# A Two-Helix Minibinder on a Bacterial Nucleotidyl Transferase Domain

The target is a polymerase nucleotidyl transferase domain-containing protein from Bacteria, and the sequence used here may be a single domain of it. The surface covered by the binder has a greasy center and charged edges. F106, I107 and F108 lie on a strand, F122 and F123 on a helix, and F86 in a loop. Around them stand basic residues: R95 on one helix, R115 and R118 on another, and K111 and R127 in loops. Acidic D85, D112 and D128 lie in loops among them, so the charge pattern changes over short distances.

Target sequence: MIPRSNADGYLPKGIHKAALNEIKERFGSNSLDRKELFEGLQSLARLLRKHKKSIKIFLLNGSFVASGESPKDFDCILIVQMDFDFGSPEAEKLRAAKELFGAHLFIFTEKDVSRYHRLVDFFGHDRDQKPKGLVEVVL

The binder is a minibinder that lays two helices across this surface. In helix 1, L11, L14, L15, W22, L25 and F29 face the hydrophobic patches, while D4, D17 and E28 meet basic target residues. In helix 2, V39, F42 and Y53 add nonpolar and aromatic surface, and Y57, E60 and R64 gather around the target's R127.

Starting binder sequence: MTPDERRAAELAELLADEVRAWIELAEEFGGNPRLARAVRAFAKQARKDSTEYVERYVREGRERAQ

The predicted pose of the binder on its target:
Amino acid sequence: MIPRSNADGYLPKGIHKAALNEIKERFGSNSLDRKELFEGLQSLARLLRKHKKSIKIFLLNGSFVASGESPKDFDCILIVQMDFDFGSPEAEKLRAAKELFGAHLFIFTEKDVSRYHRLVDFFGHDRDQKPKGLVEVVL
Amino acid sequence: MTPDERRAAELAELLADEVRAWIELAEEFGGNPRLARAVRAFAKQARKDSTEYVERYVREGRERAQ
Repeated sequence: MIPRSNADGYLPKGIHKAALNEIKERFGSNSLDRKELFEGLQSLARLLRKHKKSIKIFLLNGSFVASGESPKDFDCILIVQMDFDFGSPEAEKLRAAKELFGAHLFIFTEKDVSRYHRLVDFFGHDRDQKPKGLVEVVL
Repeated sequence: MTPDERRAAELAELLADEVRAWIELAEEFGGNPRLARAVRAFAKQARKDSTEYVERYVREGRERAQ
């Protein structure tokens, strides 16, 4: 369940698990741009679900998960396990995520736990160091 | 250095580390040329995306400061 946003329009600090229908209701329904971005997110999630056992975590960050902003793309972080099939057709599509899904996608392997934490900490604050939450997409 | 510039440098470092990690992974797959080539394609795309993101981040910070 996605908690209420704070006065700055951000989710509370932390990682909040949510199903796609919860994300649609909160962030993908209040404008044509957000509806279109959610359709891209849904398509990306469908692709990732084909490799669910090799996905460690799929996070949303940035303006899409902030109320009162007008996002042009959605920012996401993906951690894949070492058994992920990097040669698959799906992997090829992930490398074209902006064109195919409207996603600005940062991909890490599970060997990069420290880099993952640093990036999550970075995106867990705005330019003024105000804390903001991220969403983990339940695949 | 301004706080915004410091954050931009931190972001650039984090994303450069991502690119290096992909390059290191491709070296681990050196015995499988097809797979190594696929992983190097991830490194190339990560570098392109990171450069564009950091440039946008810096530009937006300058515009915000006006």

Structures and outcomes alike are computed, not measured. A change in binding here means a change in how a structure prediction model scores the interface of each mutant, and whether any of these proteins binds in reality is unknown. Each mutant is compared with the running best, which at first is the starting design.

1. The first mutant is R7->N/F42->W/Y57->W. In helix 1, the side chain of R7 hydrogen-bonds to the target's backbone at F122 and H125 and lies against F122 and R127. In helix 2, F42 sits among F86, A91, R95 and I107, and Y57 contacts R127 through both its ring and a backbone hydrogen bond. The mutant ranks far lower than the starting design, which remains the running best. W42 keeps its neighbors and adds L94 and a hydrogen bond to the backbone of F86, and W57 keeps its contacts with R127. N7 retains only F122. The shorter side chain at 7 probably contributes to the loss, but the three substitutions are not separated.

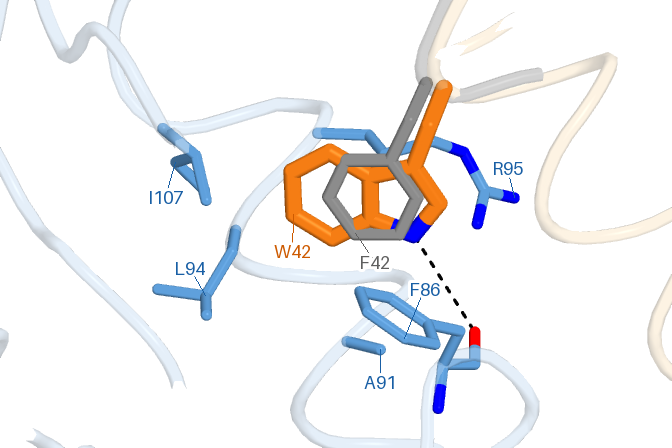
F42->W in the binder, with the old side chain in gray, the new one in orange and target residues F86, A91, L94, R95 and I107 in blue. These views use one predicted model apiece and draw its polar contacts as dashes; the description keeps to bonds found in a majority of the models.

2. The substitution F42->L stands alone. F42 of the binder touches the target's F86, A91, R95 and I107, bridging a loop, a helix and a strand. By the score, the mutant is inferior to the starting design, which stays in place. L42 still reaches F86 and R95 but no longer A91 or I107, while the binder's W22 gains contact with F108. Leucine is smaller than phenylalanine and lacks its aromatic ring, so it likely fills this site less completely.

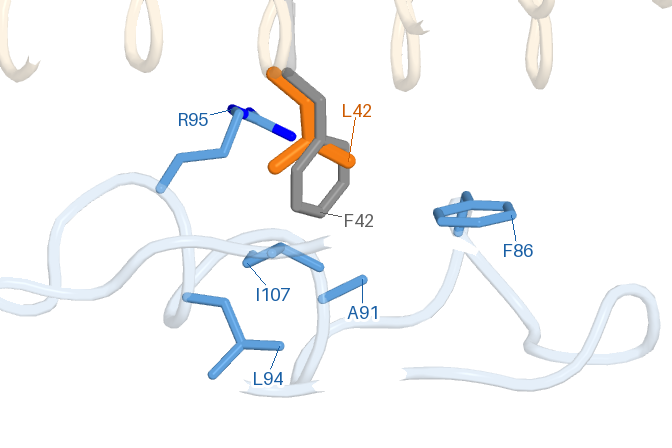
F42->L in the binder, shown with target residues F86, A91, L94, R95 and I107.

3. The next mutant is L15->G/Y53->F/Y57->G. L15 rests on the target's F106, Y53 contacts H104, F106 and F123, and Y57 holds R127 by its ring and a backbone hydrogen bond. The mutant is far less likely to bind, by the model, and the starting design is kept. The prediction does not settle on a reliable placement for this binder, so its new contacts cannot be read. Two of the three substitutions reduce a large side chain to glycine, and that loss of contact surface is a plausible cause. The part played by Y53->F remains unknown.

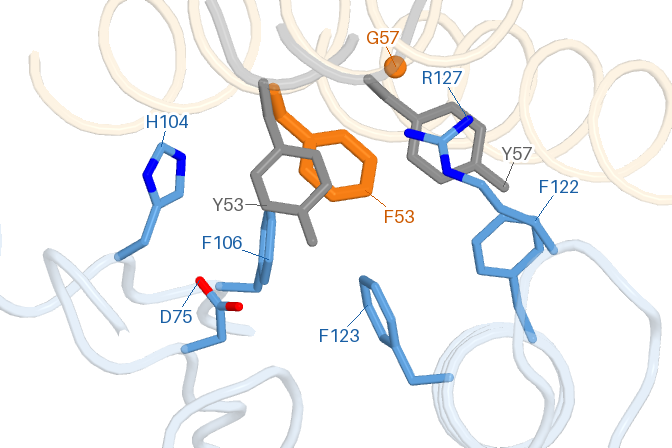
Y53->F and Y57->G, with the mutant laid onto the earlier design's pose near target residues D75, H104, F106, F122, F123 and R127.

4. R7->Y tests position 7 by itself. The arginine's side chain hydrogen-bonds to the backbone of F122 and H125 and also lies along F122 and R127. The mutant ranks lower, and the starting design is still the running best. Y7 turns to a different neighbor, Q129, which it touches and hydrogen-bonds, and the binder's D17 loses its packing against R115. Tyrosine lacks arginine's positive charge and long, flexible chain, and the contact with Q129 apparently does not make up for the hydrogen bonds that are lost.

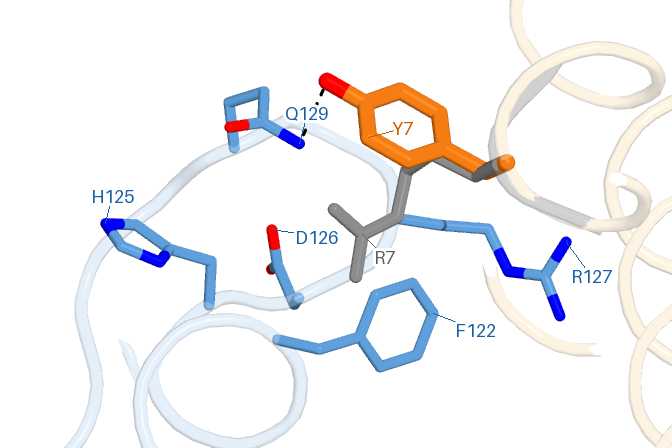
R7->Y in the binder, shown with target residues F122, H125, D126, R127 and Q129.

5. L35->Q falls near the start of helix 2, where the leucine makes only marginal contact with the target's G87. The substitution is predicted to stabilize the complex, a plain gain, and L35->Q is carried forward as the new running best. Q35 hydrogen-bonds to D85 and, through its side chain, to the backbone of F86. A polar side chain probably suits this loop, with its acidic residue and accessible backbone, better than a leucine with little to cover. Nearby, W22 loses T109 and A21 gains R115.

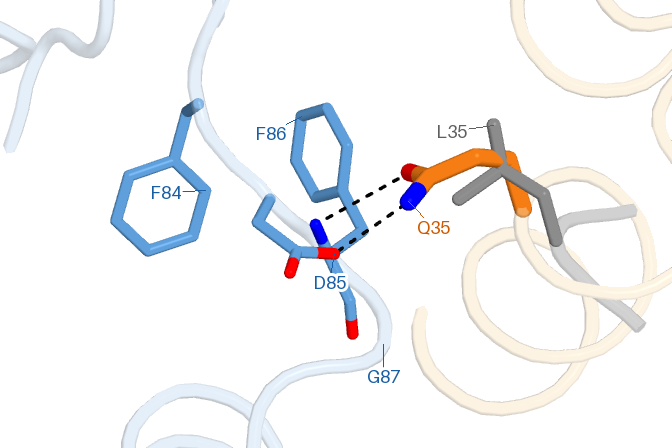
L35->Q in the binder, shown with target residues F84, D85, F86 and G87.

6. On the Q35 background comes R7->I/E10->D/E28->R, all in helix 1. R7 makes its hydrogen bonds to the backbone of F122 and H125, E10 lies on F122, and E28 forms a salt bridge with K111. The mutant is predicted to destabilize the complex strongly, and the Q35 design is retained. I7 keeps F122 alone, D10 is left at the fringe of R118, and R28 now sits near K111 with the same charge. Replacing an attraction with a repulsion at 28 likely hurts, though the changes at 7 and 10 may share the blame.

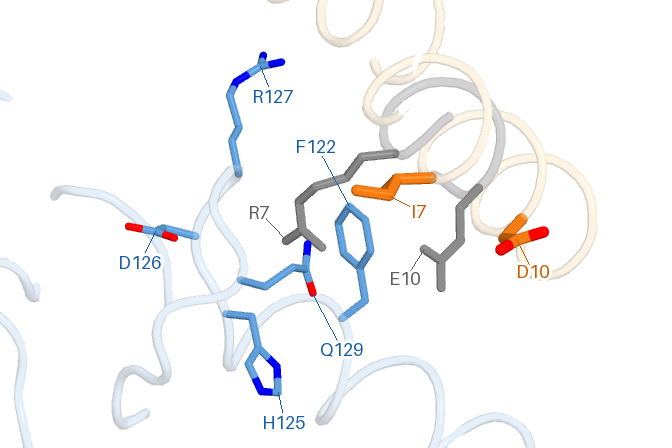
R7->I and E10->D in the binder, shown with target residues F122, H125, D126, R127 and Q129.

7. The mutant D4->Q/E28->Q/Y57->D alters three contacts with basic residues. D4 forms a salt bridge with R127, E28 forms one with K111, and Y57 touches R127 with its ring and hydrogen-bonds to it through the backbone. By the score this mutant is far inferior, and the running best is unchanged. D57 gains a salt bridge with R127 and keeps the backbone hydrogen bond, but Q4 has no lasting contact and Q28 only grazes M82 and K111. The loss of two negative charges facing basic residues is a reasonable explanation, with the share of each substitution unresolved.

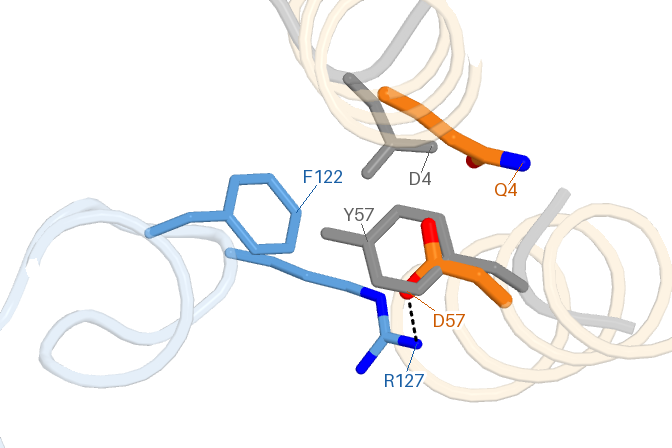
Y57->D and D4->Q in the binder, shown with target residues F122 and R127.

8. Q45->L is a single substitution in helix 2, at a residue that lies against the target's R95. The mutant ranks far lower, and the Q35 design stays. L45 still lies against R95, so the local contact does not explain the size of the drop. Contacts also disappear elsewhere: E18 loses its hydrogen bond to the backbone of I107, F42 loses L94, and Y53 loses H104. A nonpolar side chain may simply be a poorer partner for a charged arginine than glutamine is.

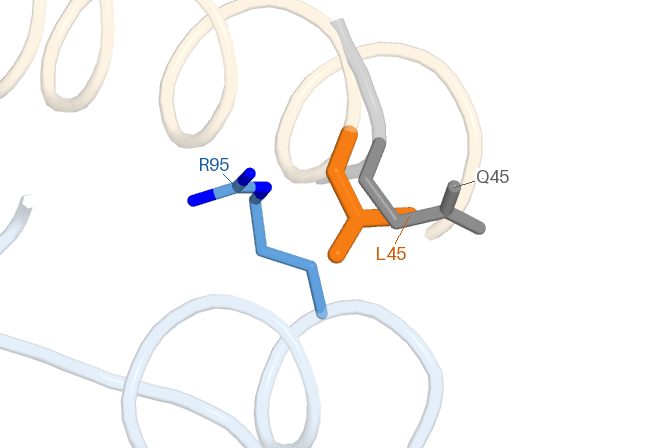
Q45->L in the binder, shown with target residue R95.

9. A38->Q/Y57->D/R64->N spans much of helix 2. A38 rests on F86, and Y57 engages R127 as before. R64 also lies along R127 despite the like charge, and forms a salt bridge with D128. The mutant is far less likely to bind, by the model, so it is not carried forward. Q38 adds G87 and a hydrogen bond to R95, and D57 forms a salt bridge with R127, yet N64 makes only slight contact with R127 and loses D128. The missing charge pair at 64 may matter, but D4 also loses its salt bridge with R127, and no single substitution can be held responsible.

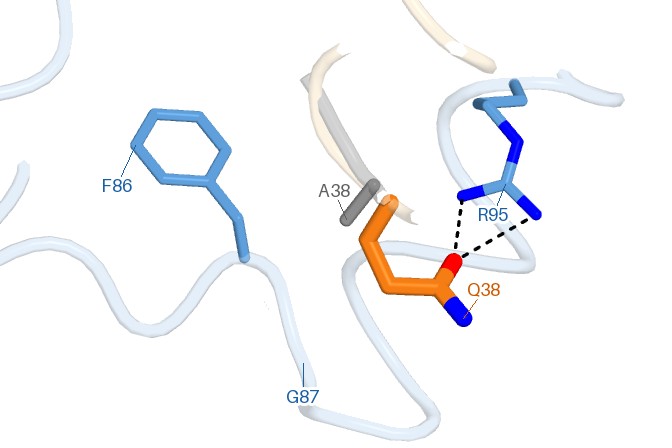
A38->Q in the binder, shown with target residues F86, G87 and R95.

10. G61->Q adds a side chain to helix 2 where the glycine lies at the margin of R127. The mutant is inferior by the score, and the running best holds. Q61 makes no better contact with R127 than the glycine did. Meanwhile the neighboring Y57 loses both its packing and its backbone hydrogen bond to that residue. The added bulk probably disturbs this close approach.

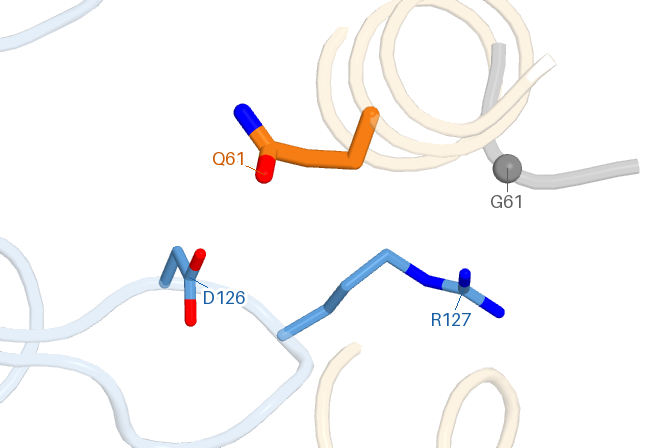
G61->Q, with the old binder laid onto the new pose near target residues D126 and R127.

11. The mutant E10->K/F42->Y/G61->R changes both helices. E10 lies on F122, F42 is surrounded by F86, A91, L94, R95 and I107, and G61 skirts R127. The mutant is predicted to destabilize the complex by a large margin, leaving the Q35 design in place. K10 keeps F122, R61 finds no stable partner, and Y42 loses F86 and A91. Y57 again gives up its backbone hydrogen bond to R127. Tyrosine's polar hydroxyl may be unwelcome in the mostly nonpolar site around 42, but the other two substitutions cloud the reading.

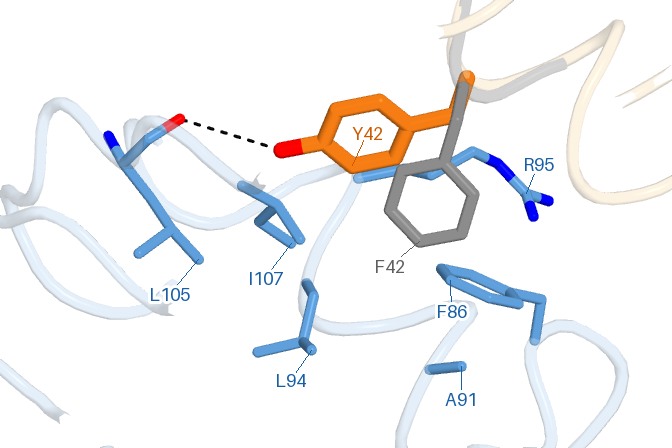
F42->Y in the binder, shown with target residues F86, A91, L94, R95, L105 and I107.

12. L15->W acts alone in the middle of helix 1, where the leucine touches the target's F106 and L119. The mutant ranks far lower, and the running best does not change. W15 keeps F106 but loses L119, and the binder's A21 loses R115. Tryptophan is much larger than leucine, and the likeliest problem is lack of room.

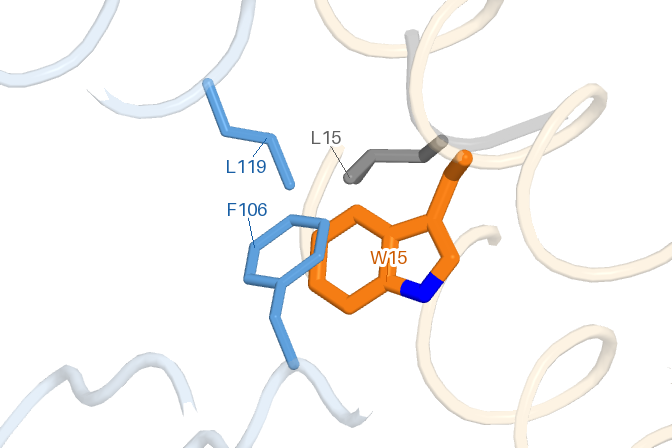
L15->W in the binder, shown with target residues F106 and L119.

13. D4->E/E60->D/G61->E rearranges acidic residues around R127. D4 and E60 both form salt bridges with it, while G61 lies at its edge. The mutant is less likely to bind, by the model, and the Q35 design continues. E61 forms a salt bridge with R127, but E4 has no steady partner and D60 now lies near D73, a residue of like charge. Y57 loses its contacts with R127, as it does with Q61. One new charge pair apparently does not repay the contacts given up, though the separate effects are unknown.

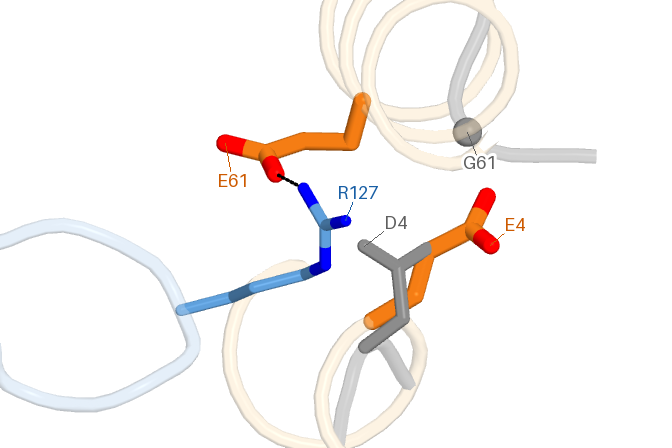
G61->E and D4->E, with the old binder laid onto the new pose near target residue R127.

14. L15->M returns to the position that touches F106 and L119. The mutant scores about the same as the running best, and the leucine is kept. M15 stays on F106 and loses L119, and Q45 loses its contact with R95. Methionine is nonpolar and close to leucine in size, which probably explains why it is tolerated.

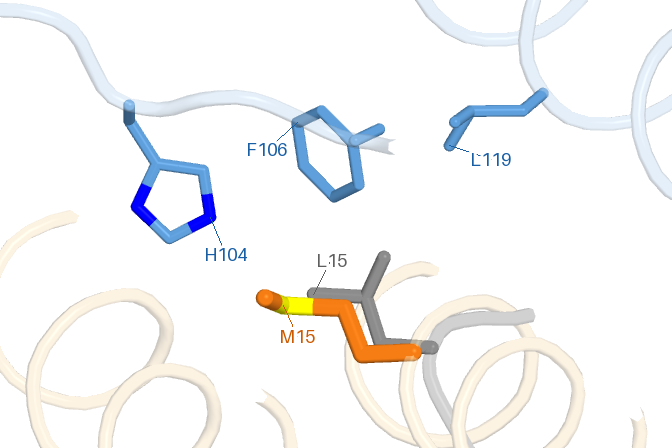
L15->M in the binder, shown with target residues H104, F106 and L119.

15. The mutant P3->Q/E10->T/R56->Q touches both helices. P3 has no steady contact with the target, E10 lies on F122, and R56 forms a salt bridge with D73. The mutant ranks higher, a plain gain, and all three substitutions join L35->Q in the new running best. The side chain of Q3 hydrogen-bonds to the backbone of R127, T10 stays on F122, and Q56 gives up the salt bridge for slight contact with H104. The new hydrogen bond at 3 may help, but the gain belongs to the set and cannot be divided.

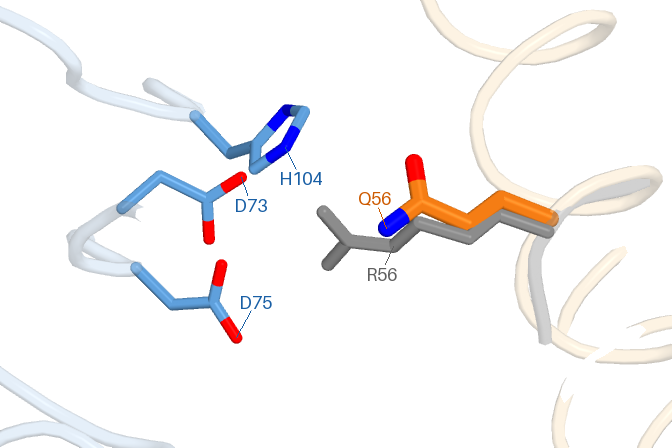
R56->Q in the binder, shown with target residues D73, D75 and H104.

16. On this background comes E24->T/L25->Y/Q45->E. E24 forms a salt bridge with R115 while lying near D112, L25 contacts M82, F86 and T109, and Q45 rests on R95. By the score the mutant is far inferior, and the running best stands. Y25 keeps the leucine's neighbors and adds a side-chain hydrogen bond to the backbone of M82, and E45 stays on R95, but T24 has no lasting contact. Loss of the charge facing R115 is a likely contributor, with the other substitutions not excluded.

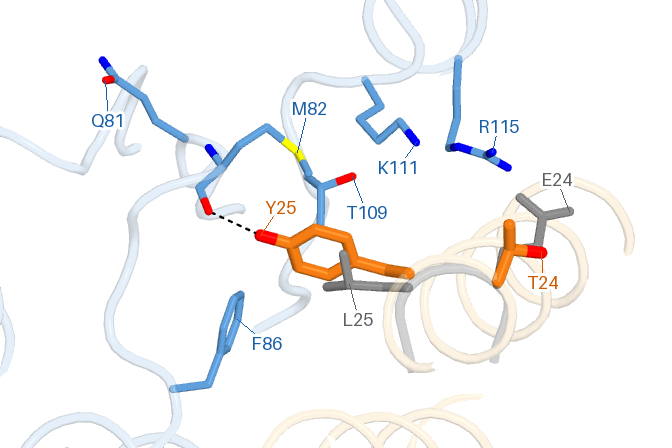
L25->Y and E24->T in the binder, shown with target residues Q81, M82, F86, T109, K111 and R115.

17. The last mutant is L25->M/R34->N/R64->I. L25 touches M82, F86 and T109. R34 forms a salt bridge with D85, hydrogen-bonds to the backbone of G87 and lies against G87, while R64 pairs with D128 and lies along R127. The mutant is predicted to destabilize the complex strongly and is not carried forward. M25 loses M82, N34 has no steady contact, and I64 keeps R127 but not D128. Removing two positive charges that face acidic residues probably weakens the interface, though the three effects are not separated.

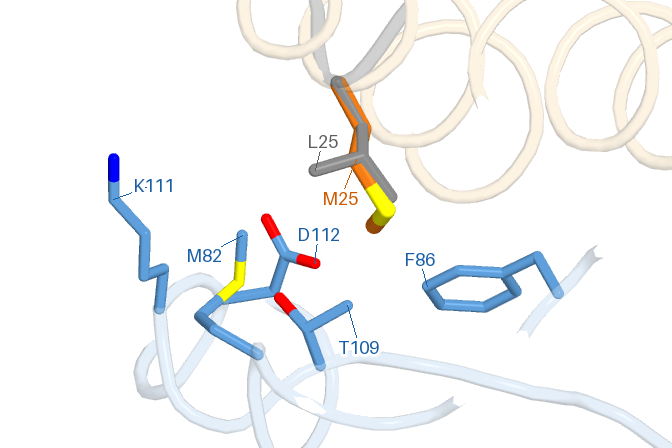
L25->M in the binder, shown with target residues M82, F86, T109, K111 and D112.

The overall best is therefore the starting design with P3->Q, E10->T, L35->Q and R56->Q. It ranks far higher than the start, and its modelled interface is confident.

Final binder sequence: MTQDERRAATLAELLADEVRAWIELAEEFGGNPRQARAVRAFAKQARKDSTEYVEQYVREGRERAQ

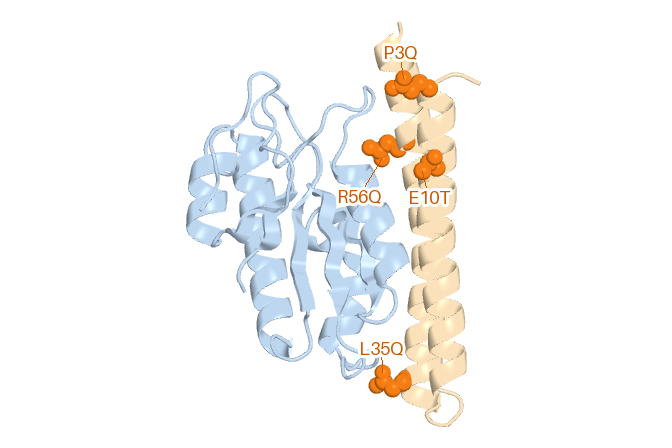
The whole final complex, with the target in pale blue, the binder in pale orange and the side chains that differ from the start as orange spheres.

What this target wants from a binder, as far as the predictions show, is a nonpolar core with matched charges and hydrogen bonds around it. At 42 they favor phenylalanine: leucine alone ranks lower, and tryptophan and tyrosine appear only in mutants that fail as a group. At 15 they favor a medium-sized nonpolar side chain, since methionine matches leucine while tryptophan ranks far lower. L25 is best kept, although both of its replacements were tried in company.

Around the core, polar groups need suitable partners. Arginine at 7 is favored for its reach to the backbone of F122 and H125. Glutamine at 35 is the clearest gain, because it was tested alone and meets D85 and the backbone of F86. Glutamine at 45 is preferred to leucine, though the contacts do not fully say why. Acidic residues at 4, 24 and 28 and arginines at 34 and 64 face opposite charges, and mutants that lose these pairs rank lower, always with other changes present. Glutamine at 3 and 56 and threonine at 10 are supported only as a set.

Near R127, the predictions favor leaving glycine at 61 and tyrosine at 57. Every side chain tried at 61 accompanies the loss of Y57's backbone hydrogen bond, and a new salt bridge to R127 does not rescue the mutants that gain one. The things to avoid are an oversized residue at 15, a smaller one at 42, like charges facing each other at 28, and a new contact bought by giving up established ones.